A protein surface that mixes acidic side chains with exposed leucines poses a double problem: a binder must cover the greasy carbon without stranding the neighbouring charges away from water or a polar partner. The site considered here, on a bacterial 2Fe-2S ferredoxin-type domain-containing protein, was of this kind, and the binder was a nanobody. All structures and effects on binding described below were computed, so they are plausible estimates rather than measurements.

The target sequence was: MAVLHVTDRDGRNHTLEGAEGWRVMEILRDHGVGVEGICGGACDCATCHVIVAPDWAGRLHPAREDELLKLDELPAIEATSRLSCQILWEEALDGLTLTLAEVN

The starting nanobody was: QVQLVETGGGLVQPGGSLRLSCTASGFTISSGILRWVRQAPGKGLEWLSGITSYGGKETYADSVKGRFTISRDNAKNTLYLQMNSLQPDDTAVYFCAAMTEVTDTERGAGLLEFYWGQGTQVTVSS

Structure prediction before any mutation:
């Protein structure tokens, strides 16, 4: 069983089951963990912003330019920032670890 | 070594215009996301505008949309900010910055790296 580890904005830890082919944002939203329902997955909202654990950052597909441009304008950006709507879950990501970024 | 150097700041009257330049060395501007940020006296950093590595998309903060234009010249390795209709509350130090994704596995592929210039002062006063 492949799982996603999430620290939410309150500092609480969650272990969430992934579904193959789902966006990580959808997994978070389905479990009620910090993602607002207004994000359509088109790199257009700040609530998808997550900080990926350093051990995992290089194991994800590189961010595309649209994702990078959106991340660039977010004040809480960090070296391992991604938009969770741009990460597709697969079983190989079992143990993926991330923290929800602060939303201004 | 990456270096970003801003020029073109100065004193201008309200309603005036300035064009800022940011020249990069040790970094090819076509390979990163480039941006302008400012810091007004006693305030935090304010993101103003960004441009993609190939120049296909530009974004602007609402506070400057319609007045400021970001552009770049890859042959000169230089980023520009054209600022029109300047007002006293545009007074700030303006910084050029770059963000790139590391592709070198020895340096941590998948990480974002950030580079900043030292800033140029813009003062809008009658």
């Amino acid at each position: 069983m492949a799982v996603l580890h999430v620290t939410d904005r309150d500092g609480r830890n969650h272990t969430l089951e992934g579904a193959e082919g789902w966006r990580v944002m959808e997994i978070l939203r389905d479990h009620g963990v910090g993602v607002e329902g207004i994000c359509g997955g088109a790199c257009d909202c700040a609530t998808c912003h997550v900080i990926v654990a350093p051990d995992w950052a290089g194991r994800l597909h590189p961010a595309r330019e649209d994702e990078l441009l959106k991340l660039d304008e977010l004040p809480a950006i960090e070296a391992t920032s991604r938009l969770s709507c741009q990460i597709l879950w697969e079983e190989a990501l079992d143990g993926l670890t991330l923290t929800l970024a602060e939303v201004n | 070594q990456v270096q970003l150097v801003e020029t073109g700041g100065g004193l201008v009257q309200p309603g005036g215009s300035l064009r800022l330049s940011c020249t990069a060395s040790g970094f090819t501007i076509s390979s990163g996301i480039l941006r302008w940020v400012r810091q007004a006296p006693g305030k935090g950093l304010e993101w103003l505008s960004g441009i993609t590595s190939y120049g296909g998309k530009e974004t602007y903060a609402d506070s400057v949309k319609g007045r400021f234009t970001i552009s770049r010249d890859n042959a000169k390795n230089t980023l520009y900010l054209q600022m029109n209709s300047l007002q006293p509350d545009d007074t700030a130090v303006y910084f050029c910055a770059a963000m790139t994704e590391v592709t070198d596995t020895e340096r941590g592929a998948g990480l974002l790296e950030f580079y900043w210039g030292q800033g140029t002062q813009v003062t809008v006063s009658s």

Residues are numbered sequentially along each chain, not by an antibody scheme. At the start, the nanobody's three binding loops (CDR1, CDR2 and CDR3) gathered around a target helix bearing Glu65, Leu68, Leu69 and Asp72, while CDR3 also reached the target loop from Ile77 to Ala79. Each variant was made from the best design so far, called the template.

The first variant carried Thr52→Ser/Gly108→Tyr/Ala109→Gly. In CDR2, Thr52 had rested against target Glu65 and Leu69; in CDR3, Gly108 had no steady partner and Ala109 only grazed target Ala57 and Gly58. What followed was a predicted enhancement of binding, and this became the template. Ser52 kept only the Glu65 contact, but Tyr108 lay against target Arg59, Gly109 made a backbone-to-backbone hydrogen bond with target Leu60, and the backbone of binder Arg107 bonded to target His61. Better anchoring of CDR3 probably helped, though no single change could be credited.

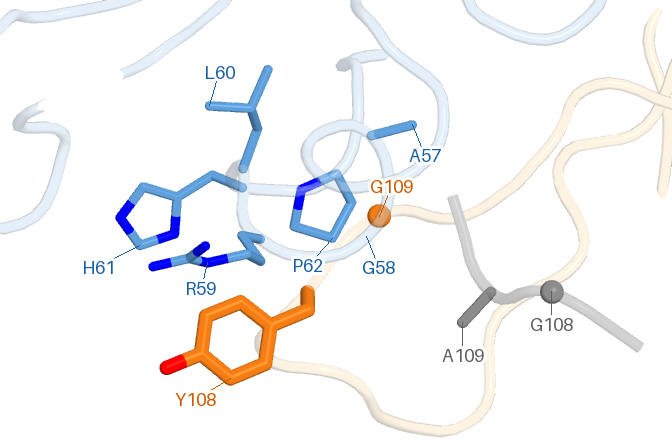
Ala109→Gly and Gly108→Tyr near target Ala57 to Pro62, with the old binder laid onto the new pose, old side chains gray, new ones orange and target residues blue. Throughout, dashed lines are the polar contacts of just the one model drawn; the text goes by what most predictions agree on, which may be fewer bonds.

Next came Ser53→Arg/Glu101→Val. Ser53 in CDR2 had hydrogen-bonded to target Glu65, while Glu101 in CDR3 had touched target Pro62 and bonded to the backbone of Ala63. Following these changes, the modelled complex showed improved binding, and both were kept. Arg53 retained the backbone bond to Glu65 and formed a salt bridge with it, and Val101 settled against target Leu68. Both suited an acidic helix with exposed leucines, so either could have contributed.

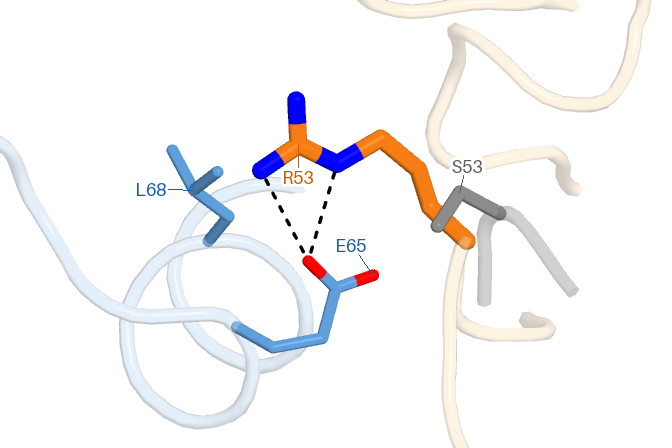
Ser53→Arg beside target Glu65 and Leu68.

In Ile51→Val/Ser52→Ile/Phe114→Tyr, the two CDR2 residues had brushed target Leu69 and contacted Glu65, respectively, while Phe114 in CDR3 had covered target Ile77 and Glu78. What the changes did was sharply reduce predicted binding, so the template stood. No reliable bound arrangement emerged, leaving no contacts from which to assign blame.

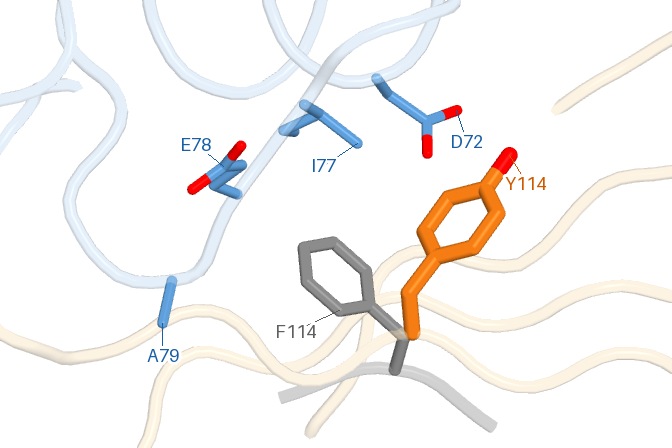
Phe114→Tyr near target Asp72, Ile77, Glu78 and Ala79.

The binder was then changed by Gly32→Ala, at a CDR1 position with no steady target contact. The computed result was stronger binding, and Ala32 joined the template. It made no steady contact either, and binder Tyr108 lost contacts with target Gly58, Leu60 and His61, so the interface did not explain the gain. Alanine restricts backbone motion more than glycine and may have steadied the loop.

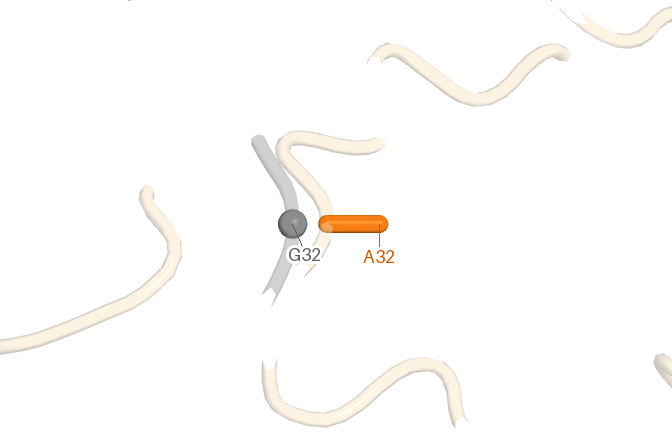
Gly32→Ala, with no target residue close enough to be drawn.

Lys57→Tyr replaced a CDR2 lysine that had formed a salt bridge with target Asp66 and lain along Leu69. The modelled complex showed severely impaired binding, and the change was dropped. Tyr57 merely skimmed Leu69, and CDR3 shifted its contacts from target Arg59 and Leu60 toward Gly58. Lysine probably fitted because it offered both a hydrocarbon stem for the leucine and a positive tip for the aspartate.

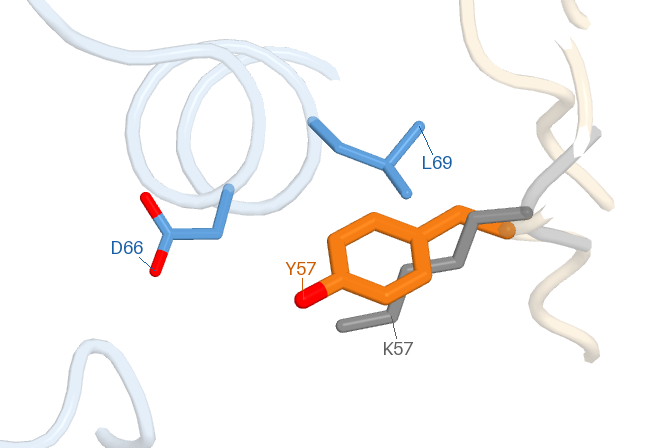
Lys57→Tyr beside target Asp66 and Leu69.

Ile33→Phe enlarged a CDR1 residue nestled among target Leu68, Leu69 and Asp72. Its effect was to reduce predicted binding, so isoleucine stayed. Phe33 touched the same residues, but binder Ser52 lost its contact with target Glu65, and Arg53 and Tyr54 lost their backbone bonds to it. The larger ring may have nudged CDR2 out of position, a cost invisible from its own contacts.

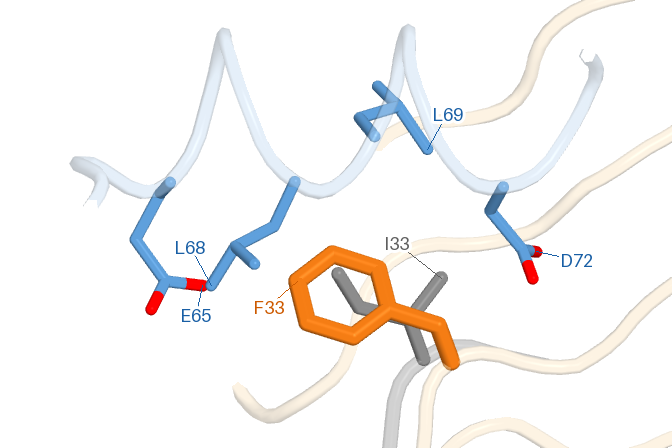
Ile33→Phe among target Glu65, Leu68, Leu69 and Asp72.

Another variant carried Ile51→Phe, where the CDR2 isoleucine had made only glancing contact with target Leu69. A large predicted impairment followed, and the template was retained. The variant could not be placed on the target with confidence. This position usually faces into a nanobody's core, so the ring may have disturbed the support beneath CDR2.

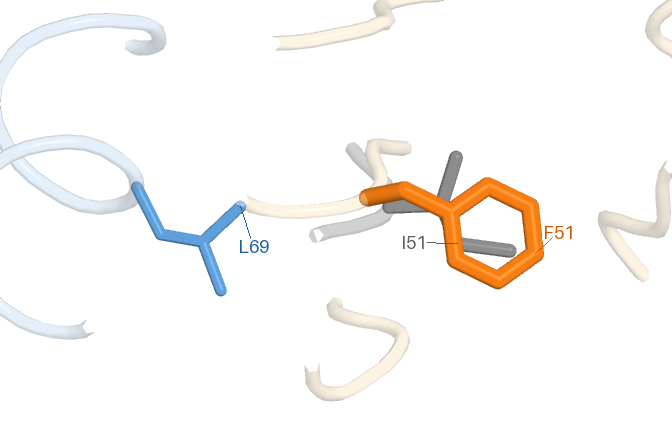
Ile51→Phe near target Leu69, with the variant laid onto the template's pose.

Arg53→Lys/Tyr54→Val/Leu111→Phe altered two CDR2 residues that had held target Glu65, along with a CDR3 leucine that had grazed target Ala57, Ala79 and Thr80. The complex showed weaker computed binding, and the variant was set aside. Lys53 kept the backbone bond but not the salt bridge, and Val54 hardly reached Glu65. Phe111 pressed against target Pro54, Ala57 and Thr80, while CDR3 released target Arg59 and Leu60. The new packing apparently did not repay these losses.

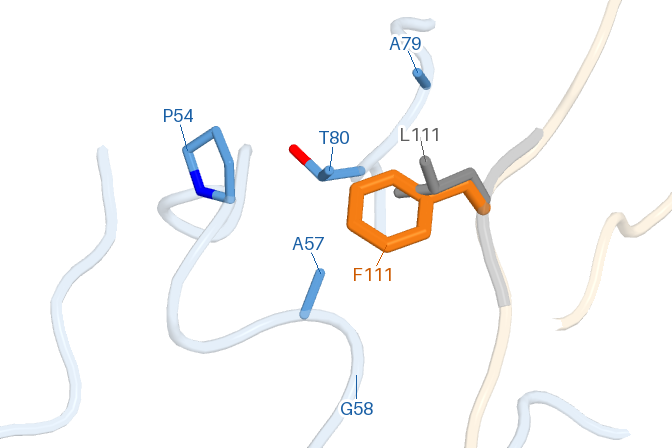
Leu111→Phe near target Pro54, Ala57, Gly58, Ala79 and Thr80.

With Ile33→Phe/Arg107→Gly/Phe114→Leu, the residues replaced had respectively covered the target helix, bonded through the backbone to target His61, and rested on target Ile77 and Glu78. The combination greatly reduced predicted binding and was not kept. Phe33 and Leu114 preserved their partners, but Gly107 only brushed target Pro62. Binder Arg35 traded its salt bridge with target Asp72 for bonds to the target backbone and contact with Ile77, and Ser52 left Glu65, suggesting a shifted fit.

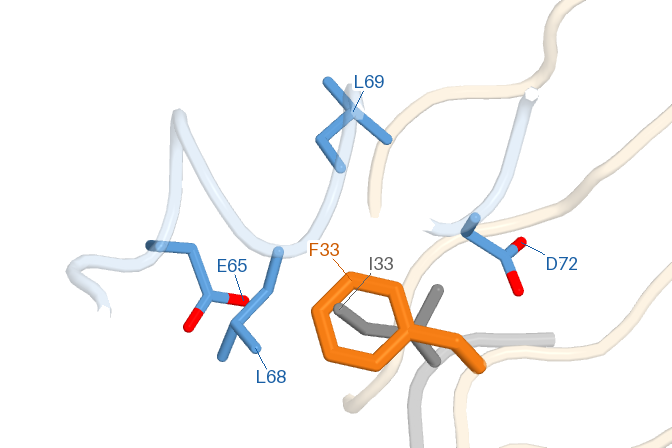
Ile33→Phe in this combination, with target Glu65, Leu68, Leu69 and Asp72.

The binder was next changed by Tyr108→Arg, at a CDR3 ring that had lain against target Gly58 and Arg59. What followed was a steep fall in expected binding, so tyrosine remained. No dependable complex was obtained. Repulsion from Arg59 was a plausible cause, since even a largely acidic site can have positive corners.

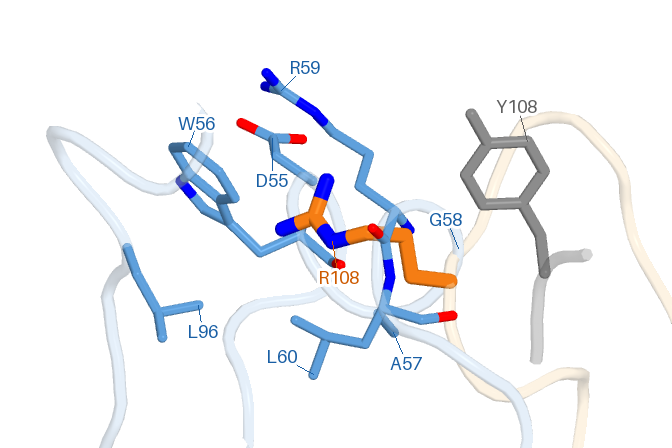
Tyr108→Arg near target Asp55 to Leu60, with the variant laid onto the template's pose.

Glu106→Arg/Arg107→Lys/Gly109→Ile reworked the same CDR3 stretch. Glu106 had skimmed target Pro62, while the backbones of Arg107 and Gly109 had bonded to target His61 and Leu60. Following these changes, the modelled complex showed impaired binding, and the template stood. Arg106 and Lys107 had no steady partners, Ile109 only grazed target Gly58, and Tyr108 came off target Arg59. A branched residue may have resisted the backbone shape that glycine allowed, though that change was not tested alone.

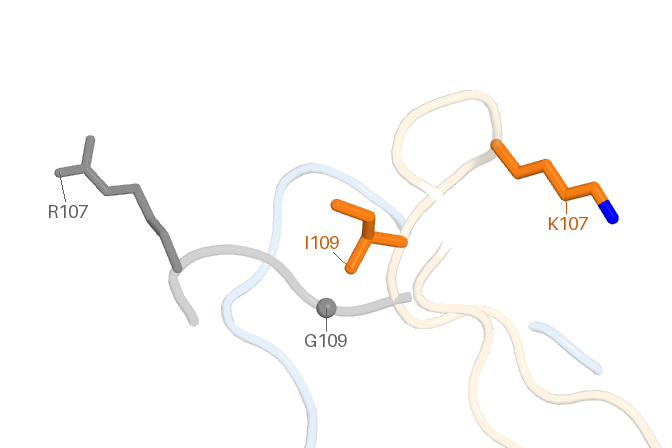
Gly109→Ile and Arg107→Lys, with the old binder laid onto the new pose and no target residue close enough to be drawn.

Leu34→Tyr replaced a CDR1 residue that had scarcely met target Asp72. It cut predicted binding heavily and was discarded. Tyr34 was just as marginal at the interface, while binder Tyr54 lost its backbone bond to target Glu65. Position 34 normally points inward, so crowding within the nanobody seemed a likely reason.

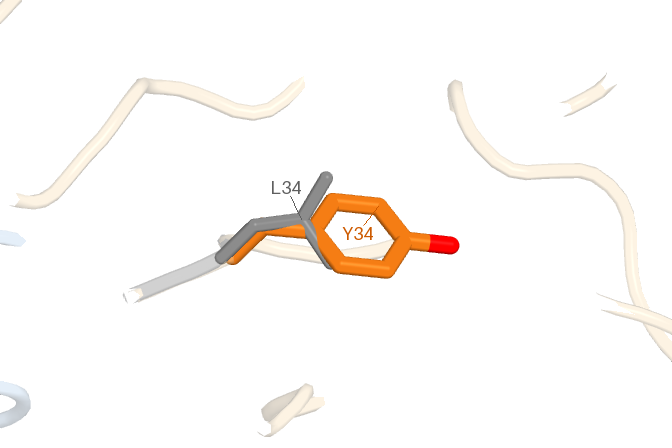
Leu34→Tyr, with no target residue near enough to appear.

Met99→Arg/Tyr108→Arg/Phe114→Leu spanned CDR3. Met99 had covered target Leu68 and Asp72, Tyr108 had met target Gly58 and Arg59, and Phe114 had lain on target Ile77 and Glu78. The predicted consequence was a major impairment, and nothing was carried forward. No convincing pose was found. Since Tyr108→Arg had been very damaging alone, this said little about the other two changes.

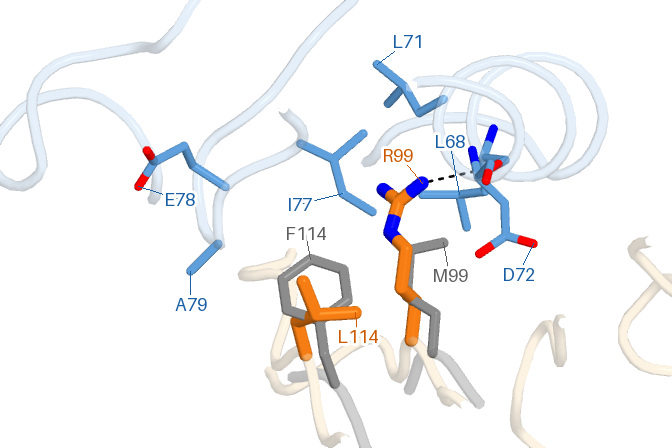
Met99→Arg and Phe114→Leu near target Leu68, Asp72, Ile77 and Glu78.

In Ser52→Met/Lys57→Arg/Met99→His, all the old residues had faced the target helix: the serine at Glu65, the lysine at Asp66 and Leu69, and the methionine at Leu68 and Asp72. The complex showed much poorer computed binding, leaving the template in place. Its geometry was too uncertain to interpret. Both variants with a bulky residue at position 52 had fared badly, but each carried other changes, so crowding there remained a guess.

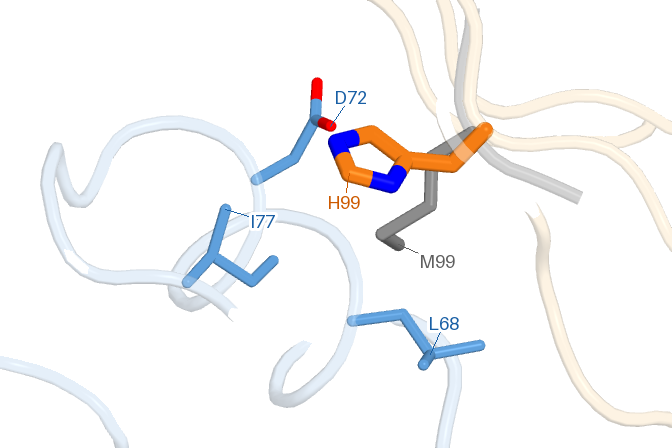
Met99→His near target Leu68, Asp72 and Ile77, with the variant laid onto the template's pose.

Leu34→Tyr/Ile51→Phe/Asp104→Ile involved little direct contact: Leu34 had brushed target Asp72, Ile51 had brushed target Leu69, and Asp104 in CDR3 had no steady partner. Together the changes strongly reduced predicted binding and were rejected. Tyr34 and Phe51 remained peripheral, and Ile104 grazed target Gly58. Binder Tyr54 lost its bond to target Glu65 and binder Thr59 left target Leu69, consistent with two rings, each harmful alone, distorting CDR2.

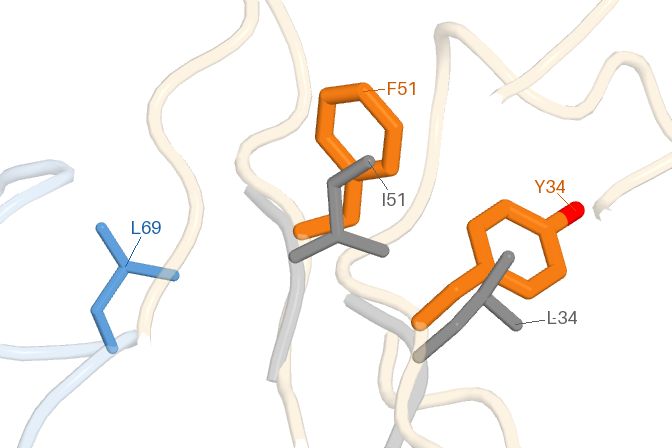
Leu34→Tyr and Ile51→Phe with target Leu69.

The binder was also changed by Asp104→Leu alone, replacing that unengaged CDR3 aspartate. What followed was essentially no net effect on predicted binding, and the template was kept. Leu104 did settle against target Gly58, but a small contact at the rim was presumably worth little.

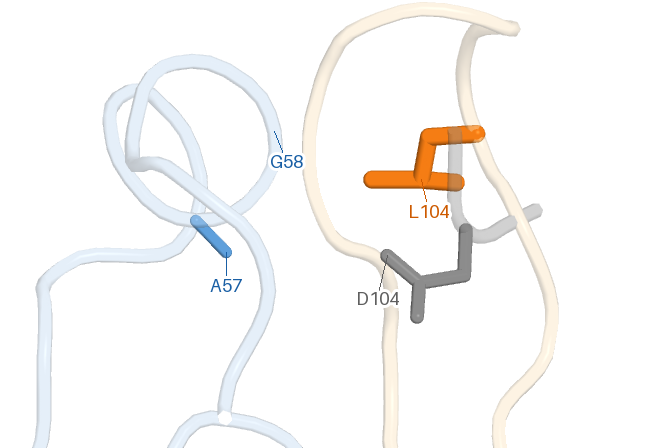
Asp104→Leu near target Ala57 and Gly58, with the old binder laid onto the new pose.

The best design overall therefore carried Gly32→Ala/Thr52→Ser/Ser53→Arg/Glu101→Val/Gly108→Tyr/Ala109→Gly. It was predicted to bind far better than the starting nanobody, with a confidently modelled interface.

Its sequence was: QVQLVETGGGLVQPGGSLRLSCTASGFTISSAILRWVRQAPGKGLEWLSGISRYGGKETYADSVKGRFTISRDNAKNTLYLQMNSLQPDDTAVYFCAAMTVVTDTERYGGLLEFYWGQGTQVTVSS

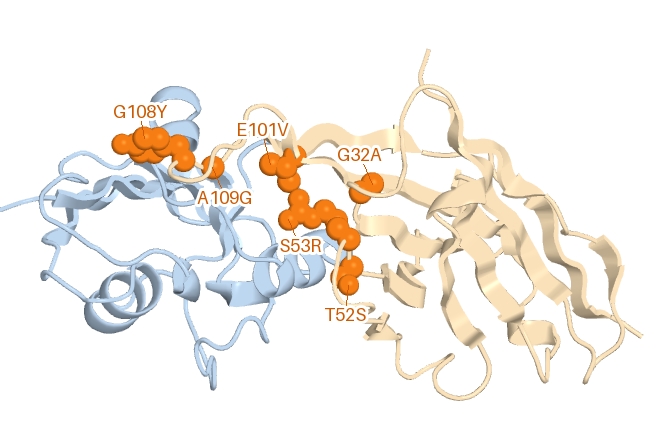
The whole final complex, with the target pale blue, the binder pale orange and side chains that differ from the start as orange spheres.

Against this target, the predictions favored a hydrophobic centre bordered by well-placed positive charges. Binder Ile33, Met99 and Val101 covered the target's Leu68 and Leu69 patch, while binder Arg53, Lys57 and Arg35 paired with target Glu65, Asp66 and Asp72, respectively. On one flank, the nonpolar binder residues Leu112 and Phe114 covered target Ile77 to Ala79. On the other, the favored designs had an aromatic Tyr108 against target Arg59 and a flexible Gly109 bonded to the backbone of target Leu60. They also had small residues at binder positions 32 and 52, with alanine preferred to glycine at 32, the only gain traced to a single change.

The predictions argued against aromatic rings at binder positions 33, 34, 51 and 57, against arginine at 108, and against combinations that bought new packing while giving up salt bridges or backbone hydrogen bonds.